Scientist: The target is a bacterial AtuA-like ferredoxin-fold domain-containing protein: MRITLMEIAHARSGDKGDASNIGLIAYTNSGYEVLKHCVSKEAVKEHFRLICSGEVERFEVPNLKALNFILHNSLGGGGSESVKTDAQGKTHGQGLLQMEIDLPDGISLSDLLPESRVR

The starting binder is a nanobody: QVQLQESGGGLVQPGGSLRLSCAASGFTFDTLFMSWVRQAPGEGREWVSSIRLTDGRTYYADSVKGRFTIARDNVKNTLYLLMDSLKSDDTAVYYCAKSLGIGRRLDEIKYWGQGTQVTVSS

Predicted complex (target, then binder):
């Protein structure tokens, strides 16, 4: 089953110097494990290949059910700018949420969302 | 950290039965399946059965369907494999596992136990 990251996660982003910082946050522990498995730094680098000329680093933040990415040389603004948008007005976080992944065998969206979000 | 400890293996005659147990500890509910995987002498690892943790739905390899039953006890945090009508082909080390998916693809398996030997011999 192929989905976009927006279906199982939310994102926050900002810039520091030439780099972009993106937090990708799952809603559940199961969702976090799927993100760790599916959203490699290589996949993110490929997803942003047109705007990120530098290295992509990935860090795990288990207490927040999150992955943190640093996209070096991603056309981020200098100084203390907190958010950048692409040509369509989307933040880098919004851009990451459009990335598609294949769910592991036998997983449905309801397995990766809080029970309160499944009607 | 997740730890998985299998027990209940042994020597049994063809047609016999065994119950394998897998005690889970350090457990987080961040993987969606628990599974049994076996490895016969000189062979690669072969998926046997899985149970989905969210709803208890079960899955079996064709080679064991109708003979093996996977079950779990959420109170004891224990996984079972009930093996009936055992054949010599069932001789293997049996591993308990936790996985993101059903586990037919072994790269979806996050945690492995140490294994328990099952030998079916007359």
């Amino acid at each position: 089953m192929r989905i976009t990251l927006m279906e199982i996660a939310h994102a926050r982003s900002g810039d520091k110097g030439d780099a972009s910082n993106i937090g990708l946050i799952a809603y559940t522990n199961s969702g976090y494990e799927v993100l760790k498995h599916c959203v490699s730094k290589e996949a993110v680098k490929e997803h942003f290949r047109l705007i990120c000329s530098g290295e992509v680093e990935r860090f795990e933040v288990p207490n927040l059910k999150a992955l943190n990415f640093i996209l070096h040389n991603s056309l981020g603004g200098g100084g203390s700018e907190s958010v950048k948008t692409d040509a369509q007005g989307k933040t880098h976080g919004q851009g990451l949420l459009q990335m598609e992944i294949d769910l592991p065998d036998g997983i449905s969206l309801s397995d990766l969302l809080p029970e309160s979000r499944v009607r | 950290q997740v730890q998985l400890q299998e027990s209940g293996g042994g020597l049994v005659q063809p047609g016999g039965s065994l119950r394998l147990s897998c005690a889970a500890s350090g457990f987080t509910f961040d993987t969606l399946f628990m599974s049994w995987v076996r490895q016969a002498p000189g062979e690669g690892r072969e998926w046997v059965s899985s149970i989905r943790l969210t709803d208890g739905r079960t899955y079996y390899a064709d080679s064991v369907k109708g003979r093996f039953t996977i079950a779990r006890d959420n109170v004891k945090n224990t996984l079972y494999l009930l093996m009936d009508s055992l054949k010599s082909d069932d001789t293997a080390v049996y591993y308990c596992a936790k996985s993101l998916g059903i586990g037919r693809r072994l790269d979806e398996i996050k945690y492995w136990g140490q294994g328990t030997q099952v030998t079916v011999s007359s």

Numbering runs sequentially along each chain, without an antibody scheme. How does the binder sit?

Colleague: Every structure and binding outcome here is computed rather than measured. The nanobody spans a target loop, Pro104 to Ser108, and neighbouring helices. In CDR1, Asp30 rests on target Asn29, Leu32 on Ser30, Ile107 and Asp111, and Phe33 on Gly106. In CDR2, Arg52 and Thr54 engage target Asp111. In CDR3, Leu100 lies between helix and loop, Ile102, Arg104 and Glu108 gather around target Asp105, and Lys110 pairs with target Glu33.

Scientist: The first candidate is L100I+I102H+R104H. Leu100 touches target Glu33, His37 and Pro104, Ile102 pairs backbones with target Asp105, and Arg104 forms a salt bridge with that aspartate. What happens?

Colleague: The modelled interface deteriorates sharply, and no reliable placement emerges. Histidines would make position 102 more polar and position 104 mostly uncharged, but this candidate cannot separate the mutations.

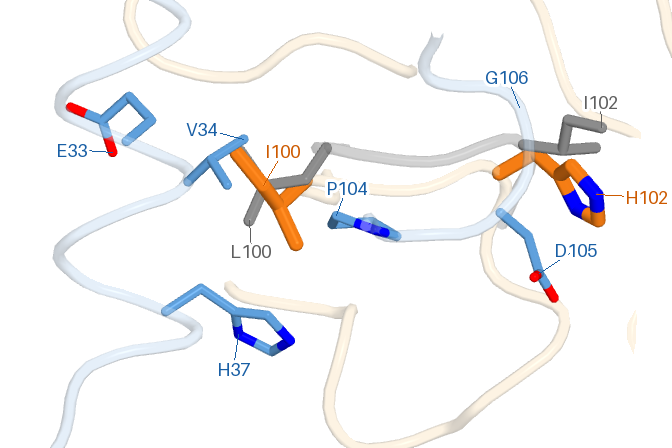
L100I and I102H near target Glu33, His37, Pro104 and Asp105, with old side chains gray, new ones orange and target residues blue. In every panel, a dashed line is a polar contact in that particular model; some don't hold up in repeat predictions, and the text doesn't count them.

Scientist: What about D30M+R104I+E108Q? Asp30 touches target Asn29 and Arg104 pairs with target Asp105, while Glu108 contacts target Pro104 and the Asp105 backbone.

Colleague: A large predicted loss, with the binder's position uncertain. Isoleucine cannot form the arginine's salt bridge, which may contribute.

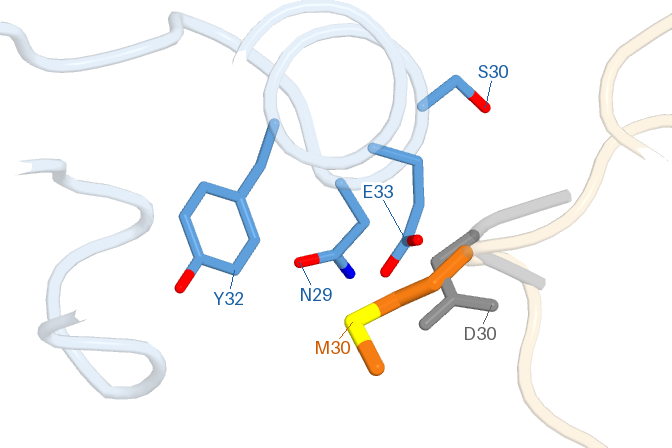
D30M beside target Asn29, Ser30 and Glu33.

Scientist: And F29Y+F33L+K110E? Phe29 grazes target Asn29, Phe33 covers target Gly106, and Lys110 pairs with target Glu33 near Lys36.

Colleague: That is expected to reduce affinity, and the new contacts are unresolved. Glutamate might repel target Glu33, and leucine might cover the glycine less well than a flat ring.

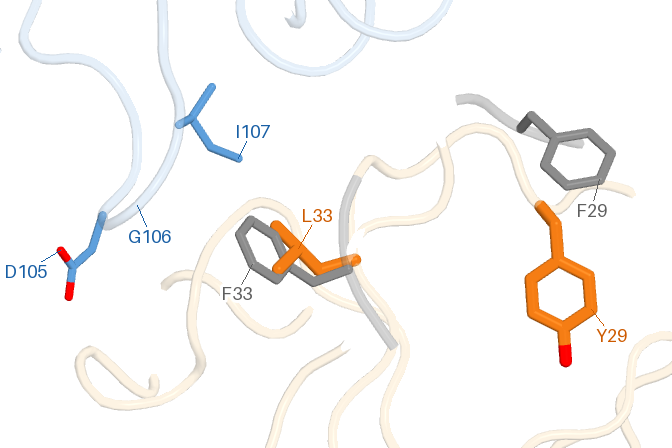
F33L and F29Y, shown with target Asp105, Gly106 and Ile107.

Scientist: How does L100E fare alone, replacing the leucine against target Glu33, His37 and Pro104?

Colleague: Predicted affinity falls steeply. There is no dependable structure, but a carboxylate would probably be partly buried beside target Glu33, giving up water only to meet a like charge.

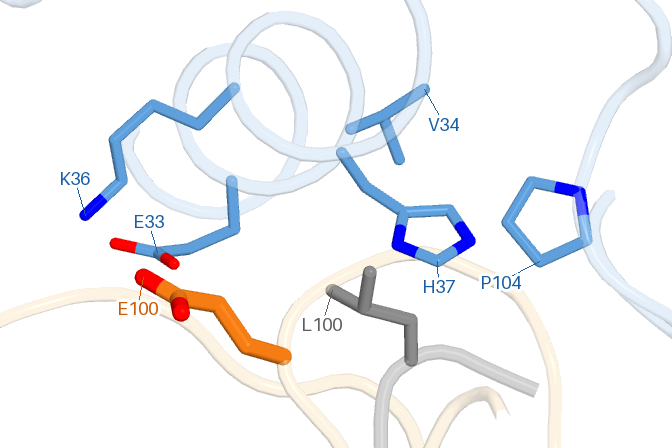
L100E laid onto the parent's pose, near target Glu33, Lys36, His37 and Pro104.

Scientist: Next is L32V+F33M+R52Y. Leu32 touches target Ser30, Ile107 and Asp111, and Phe33 covers target Gly106. Arg52 hydrogen-bonds to that glycine's backbone and pairs with target Asp111.

Colleague: The modelled interface deteriorates badly and has no settled arrangement. Tyrosine lacks the charge for that salt bridge, and the other mutations trim nonpolar surface, so any could contribute.

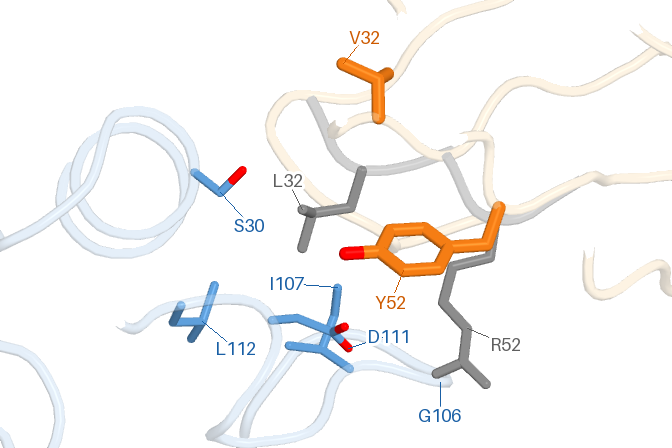
R52Y and L32V overlaid on the parent's pose, with target Ser30, Gly106, Ile107 and Asp111.

Scientist: What does L100V do at the leucine's contact with target Glu33, His37 and Pro104?

Colleague: It brings a predicted gain and enters the parent sequence. Valine keeps those contacts, while binder Leu32 now reaches target Glu33 and binder Glu108 settles against target Asp105. A shorter nonpolar side chain may let its neighbours sit closer.

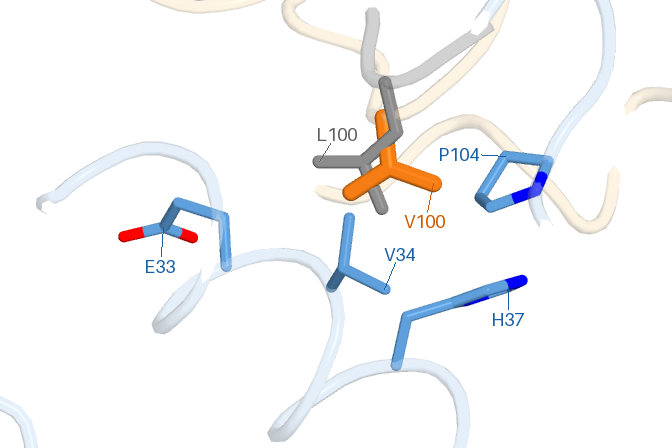
L100V among target Glu33, Val34, His37 and Pro104.

Scientist: From there, consider L32Y+G101R+E108A. Leu32 touches target Ser30 and Glu33. Gly101 only brushes target Pro104 and Asp105, which Glu108 lies against.

Colleague: Affinity is expected to drop greatly, with no trustworthy placement. Tyrosine and arginine may crowd the surface, while alanine removes most of the side chain at 108.

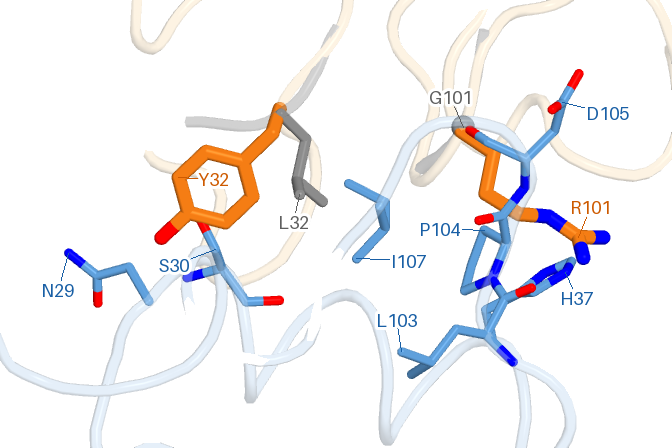
L32Y and G101R laid onto the parent's pose, near target Ser30, Pro104 and Asp105.

Scientist: And V100L+R104K+E108Y? Val100 touches target Glu33, His37 and Pro104, Arg104 pairs with target Asp105, and Glu108 hydrogen-bonds to that aspartate's backbone.

Colleague: A predicted loss. Tyr108 lies against target His37 and Pro104 without the hydrogen bond, Leu100 misses target Pro104, and Lys104 finds no lasting partner. Binder Leu32 trades target Glu33 for Asp111, and binder Asp30 approaches the like-charged target Glu33. Undoing the valine and losing the salt bridge could each matter, so tyrosine's own effect is unclear.

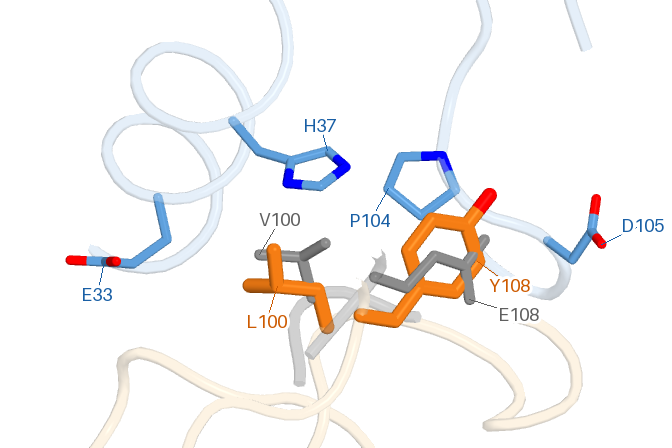
V100L and E108Y with target Glu33, His37, Pro104 and Asp105.

Scientist: Take G101Y+I102H+E108L. Gly101 skims target Pro104 and Asp105, while Ile102 and Glu108 both hydrogen-bond to that aspartate's backbone.

Colleague: The modelled interface deteriorates severely, leaving no contacts to trust. Glycine allows backbone shapes that tyrosine resists, so CDR3 might distort, though the other mutations could matter as much.

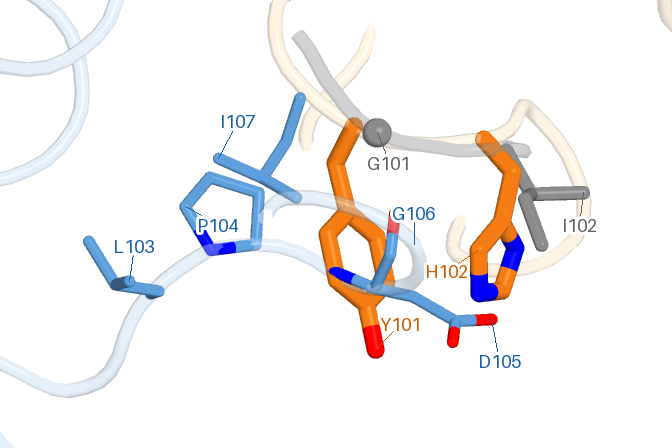
G101Y and I102H overlaid on the parent's pose, beside target Pro104, Asp105 and Gly106.

Scientist: What of F33V+D107H+E108K? Phe33 covers target Gly106 and Ile107, Asp107 just reaches target His37, and Glu108 lies on target Pro104 and Asp105.

Colleague: A large predicted loss, without a clear binding mode. Lysine might seem suited to target Asp105, but any attraction fails to rescue a candidate that also loses the Phe33 ring.

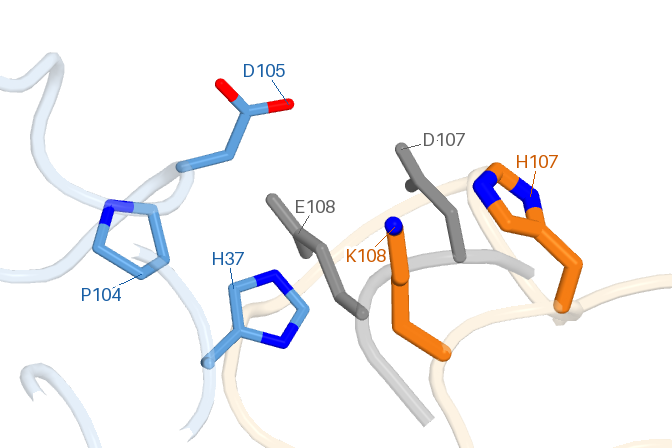
E108K and D107H near target His37, Pro104 and Asp105.

Scientist: Then F33M+V100D+D107N? Phe33 rests on the target loop, Val100 on target Glu33, His37 and Pro104, and Asp107 grazes that histidine.

Colleague: This is expected to reduce affinity heavily, and the placement is unreliable. It echoes L100E, suggesting that acid is unwelcome near target Glu33, although aspartate is not isolated here.

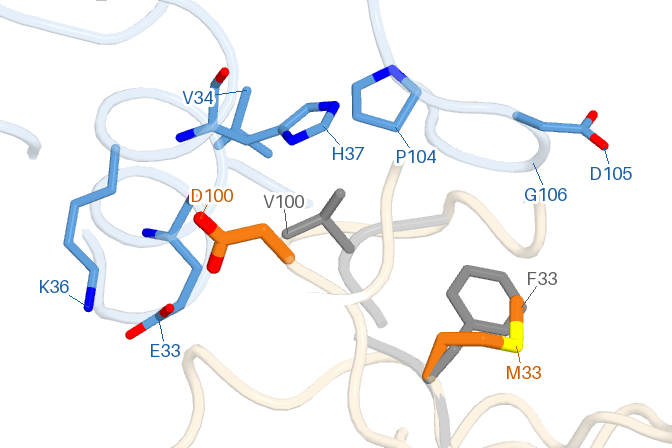
V100D and F33M laid onto the parent's pose, with target Glu33, His37, Pro104 and Gly106.

Scientist: How about I102A alone? Ile102 pairs backbones with target Asp105 and rests against it and Gly106.

Colleague: The modelled interface deteriorates. Alanine keeps the backbone hydrogen bond and the contact with target Asp105 but no longer reaches Gly106. Isoleucine's extra carbons probably supply useful coverage of the loop.

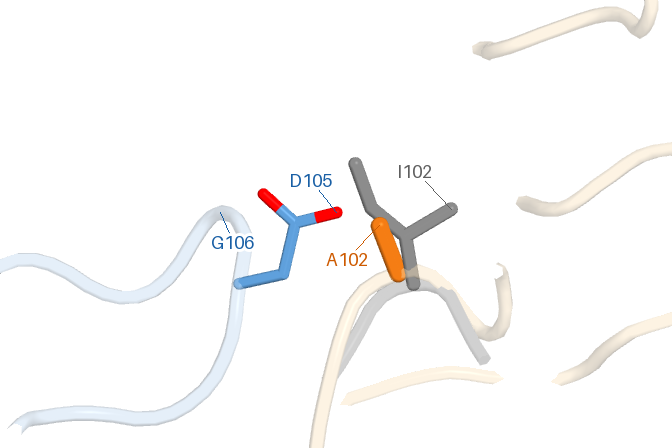
I102A beside target Asp105 and Gly106.

Scientist: And L53G+V100L+I102A? Leu53 has no regular target partner, Val100 sits between the target's helix and loop, and Ile102 lies along that loop.

Colleague: The predicted loss is large, with no convincing complex. Leucine at 100 and alanine at 102 are each less favoured individually, so their costs may add. Glycine could also loosen CDR2.

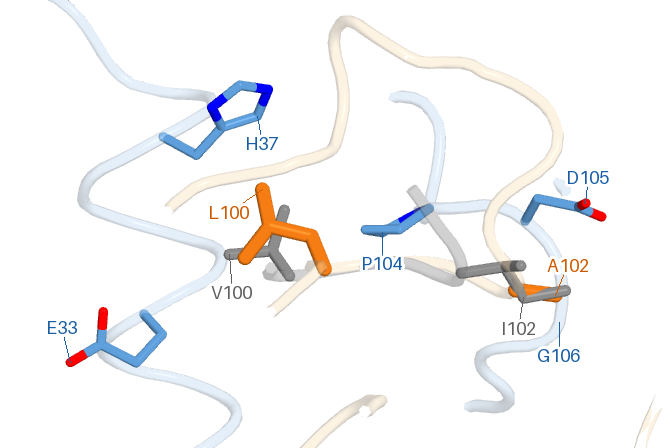
V100L and I102A with target Glu33, His37, Pro104, Asp105 and Gly106.

Scientist: What does I102H do by itself, where isoleucine meets target Asp105 and Gly106?

Colleague: Expected affinity falls greatly, further than with alanine, and the binder cannot be placed with confidence. A rigid, polar ring may fit poorly enough to disturb the backbone pairing. That could also help explain the earlier candidates containing I102H.

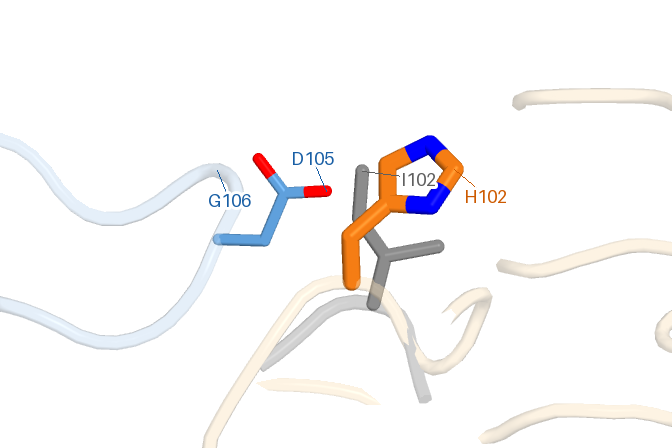
I102H next to target Asp105 and Gly106.

Scientist: Consider L32F+R52N+E108R. Leu32 touches target Ser30 and Glu33, Arg52 hydrogen-bonds to the target Gly106 backbone, and Glu108 contacts target Pro104 and Asp105.

Colleague: The modelled interface deteriorates markedly and its geometry is uncertain. Asparagine may be too short to replace arginine, and the larger residues at 32 and 108 may not fit.

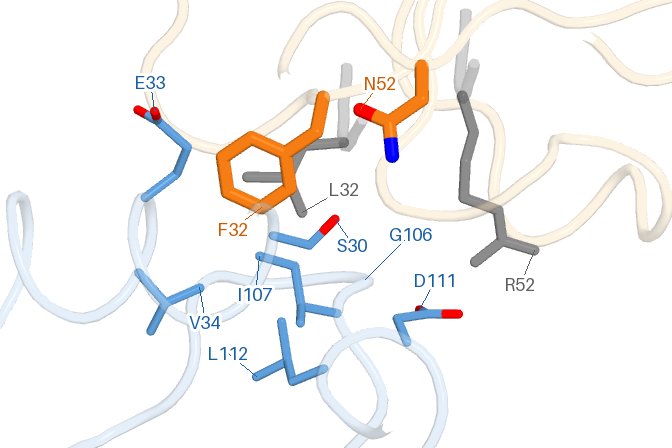
L32F and R52N near target Ser30, Glu33, Gly106 and Asp111.

Scientist: What about T31N+T54S+E108Y? Thr31 brushes target Asn29 and Ser30, and Thr54 has no stable contact in this parent. Glu108 lies on target Pro104 and bonds to the Asp105 backbone, close to that residue's negative charge.

Colleague: These are expected to enhance affinity, and all join the parent sequence. Tyr108 keeps the glutamate's packing and hydrogen bond, adds target His37, and removes the like-charge pairing. Ser54 hydrogen-bonds to target Asp111. Binder Asn31 and Phe29 make backbone hydrogen bonds to target Ser30 and Asn29 respectively, and binder Asp30 rests on both. A neutral ring plausibly suits the histidine and proline, but E108Y also appears in an earlier predicted loss, so context may matter and the credit stays with the set.

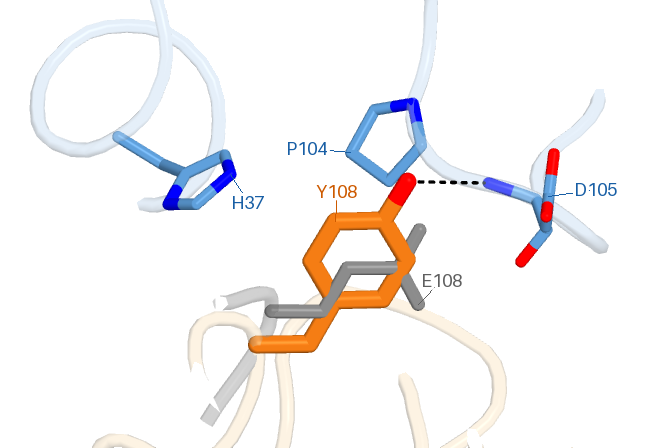
E108Y beside target His37, Pro104 and Asp105.

Scientist: And Y59F+S99T+I109V? None of the original residues holds a consistent target contact.

Colleague: The modelled interface improves, and these are carried forward. Phe59 only grazes target Gly106, while Thr99 and Val109 have no lasting partners. Elsewhere, binder Asp107 settles on target His37, binder Lys110 leaves that histidine for a salt bridge with target Glu33, and binder Val100 loses its Glu33 contact. Direct contacts do not explain the gain; a subtle repositioning of CDR3 might.

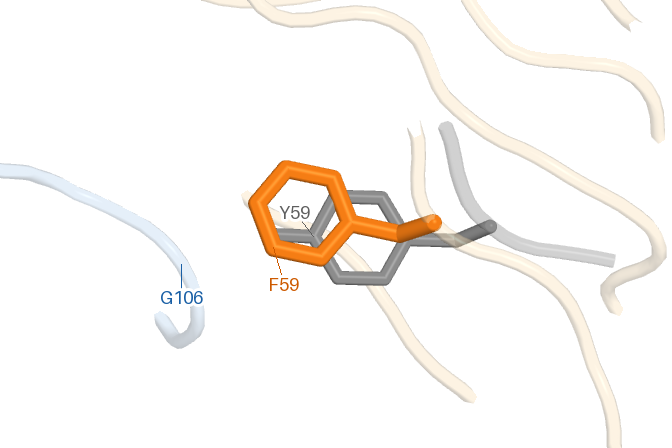
Y59F near target Gly106.

Scientist: Which design comes out best overall?

Colleague: The one carrying T31N+T54S+Y59F+S99T+L100V+E108Y+I109V, a large predicted gain over the start with a confidently modelled interface. Its sequence is: QVQLQESGGGLVQPGGSLRLSCAASGFTFDNLFMSWVRQAPGEGREWVSSIRLSDGRTFYADSVKGRFTIARDNVKNTLYLLMDSLKSDDTAVYYCAKTVGIGRRLDYVKYWGQGTQVTVSS

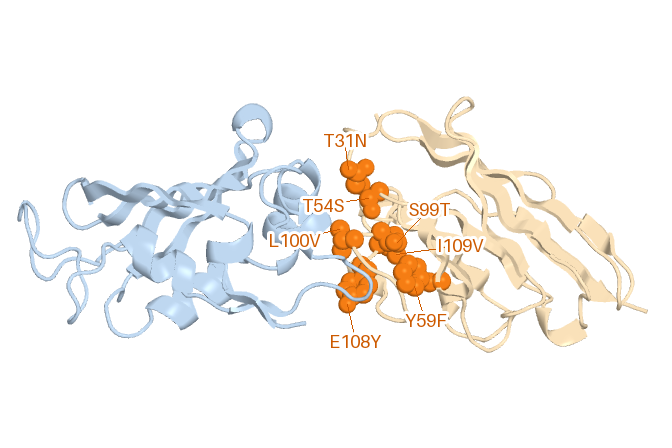
The whole final complex, with the target pale blue, the binder pale orange and side chains that differ from the start as orange spheres.

Scientist: So what does this target want from a binder?

Colleague: The predictions favour close coverage of the target's Pro104 to Ile107 stretch and nearby His37. The clearest evidence, from single mutations, supports a compact nonpolar valine at binder position 100 and isoleucine at 102, which pairs backbones with target Asp105 while covering Gly106.

Other preferences rest on contacts and combined mutations. They point to tyrosine at 108 against target His37, Pro104 and Asp105, with Leu32 and Phe33 providing nonpolar cover around target Ile107. At the edges, binder Arg52 and Ser54 suit target Asp111, binder Lys110 complements target Glu33, and CDR1 makes backbone hydrogen bonds with target Asn29 and Ser30.

The predictions disfavour acid at binder position 100, and alanine or histidine at 102. Every candidate replacing binder Leu32, Phe33, Arg52, Gly101 or Arg104 also shows a predicted loss, though always alongside other mutations, so keeping them is prudent without any being proven essential.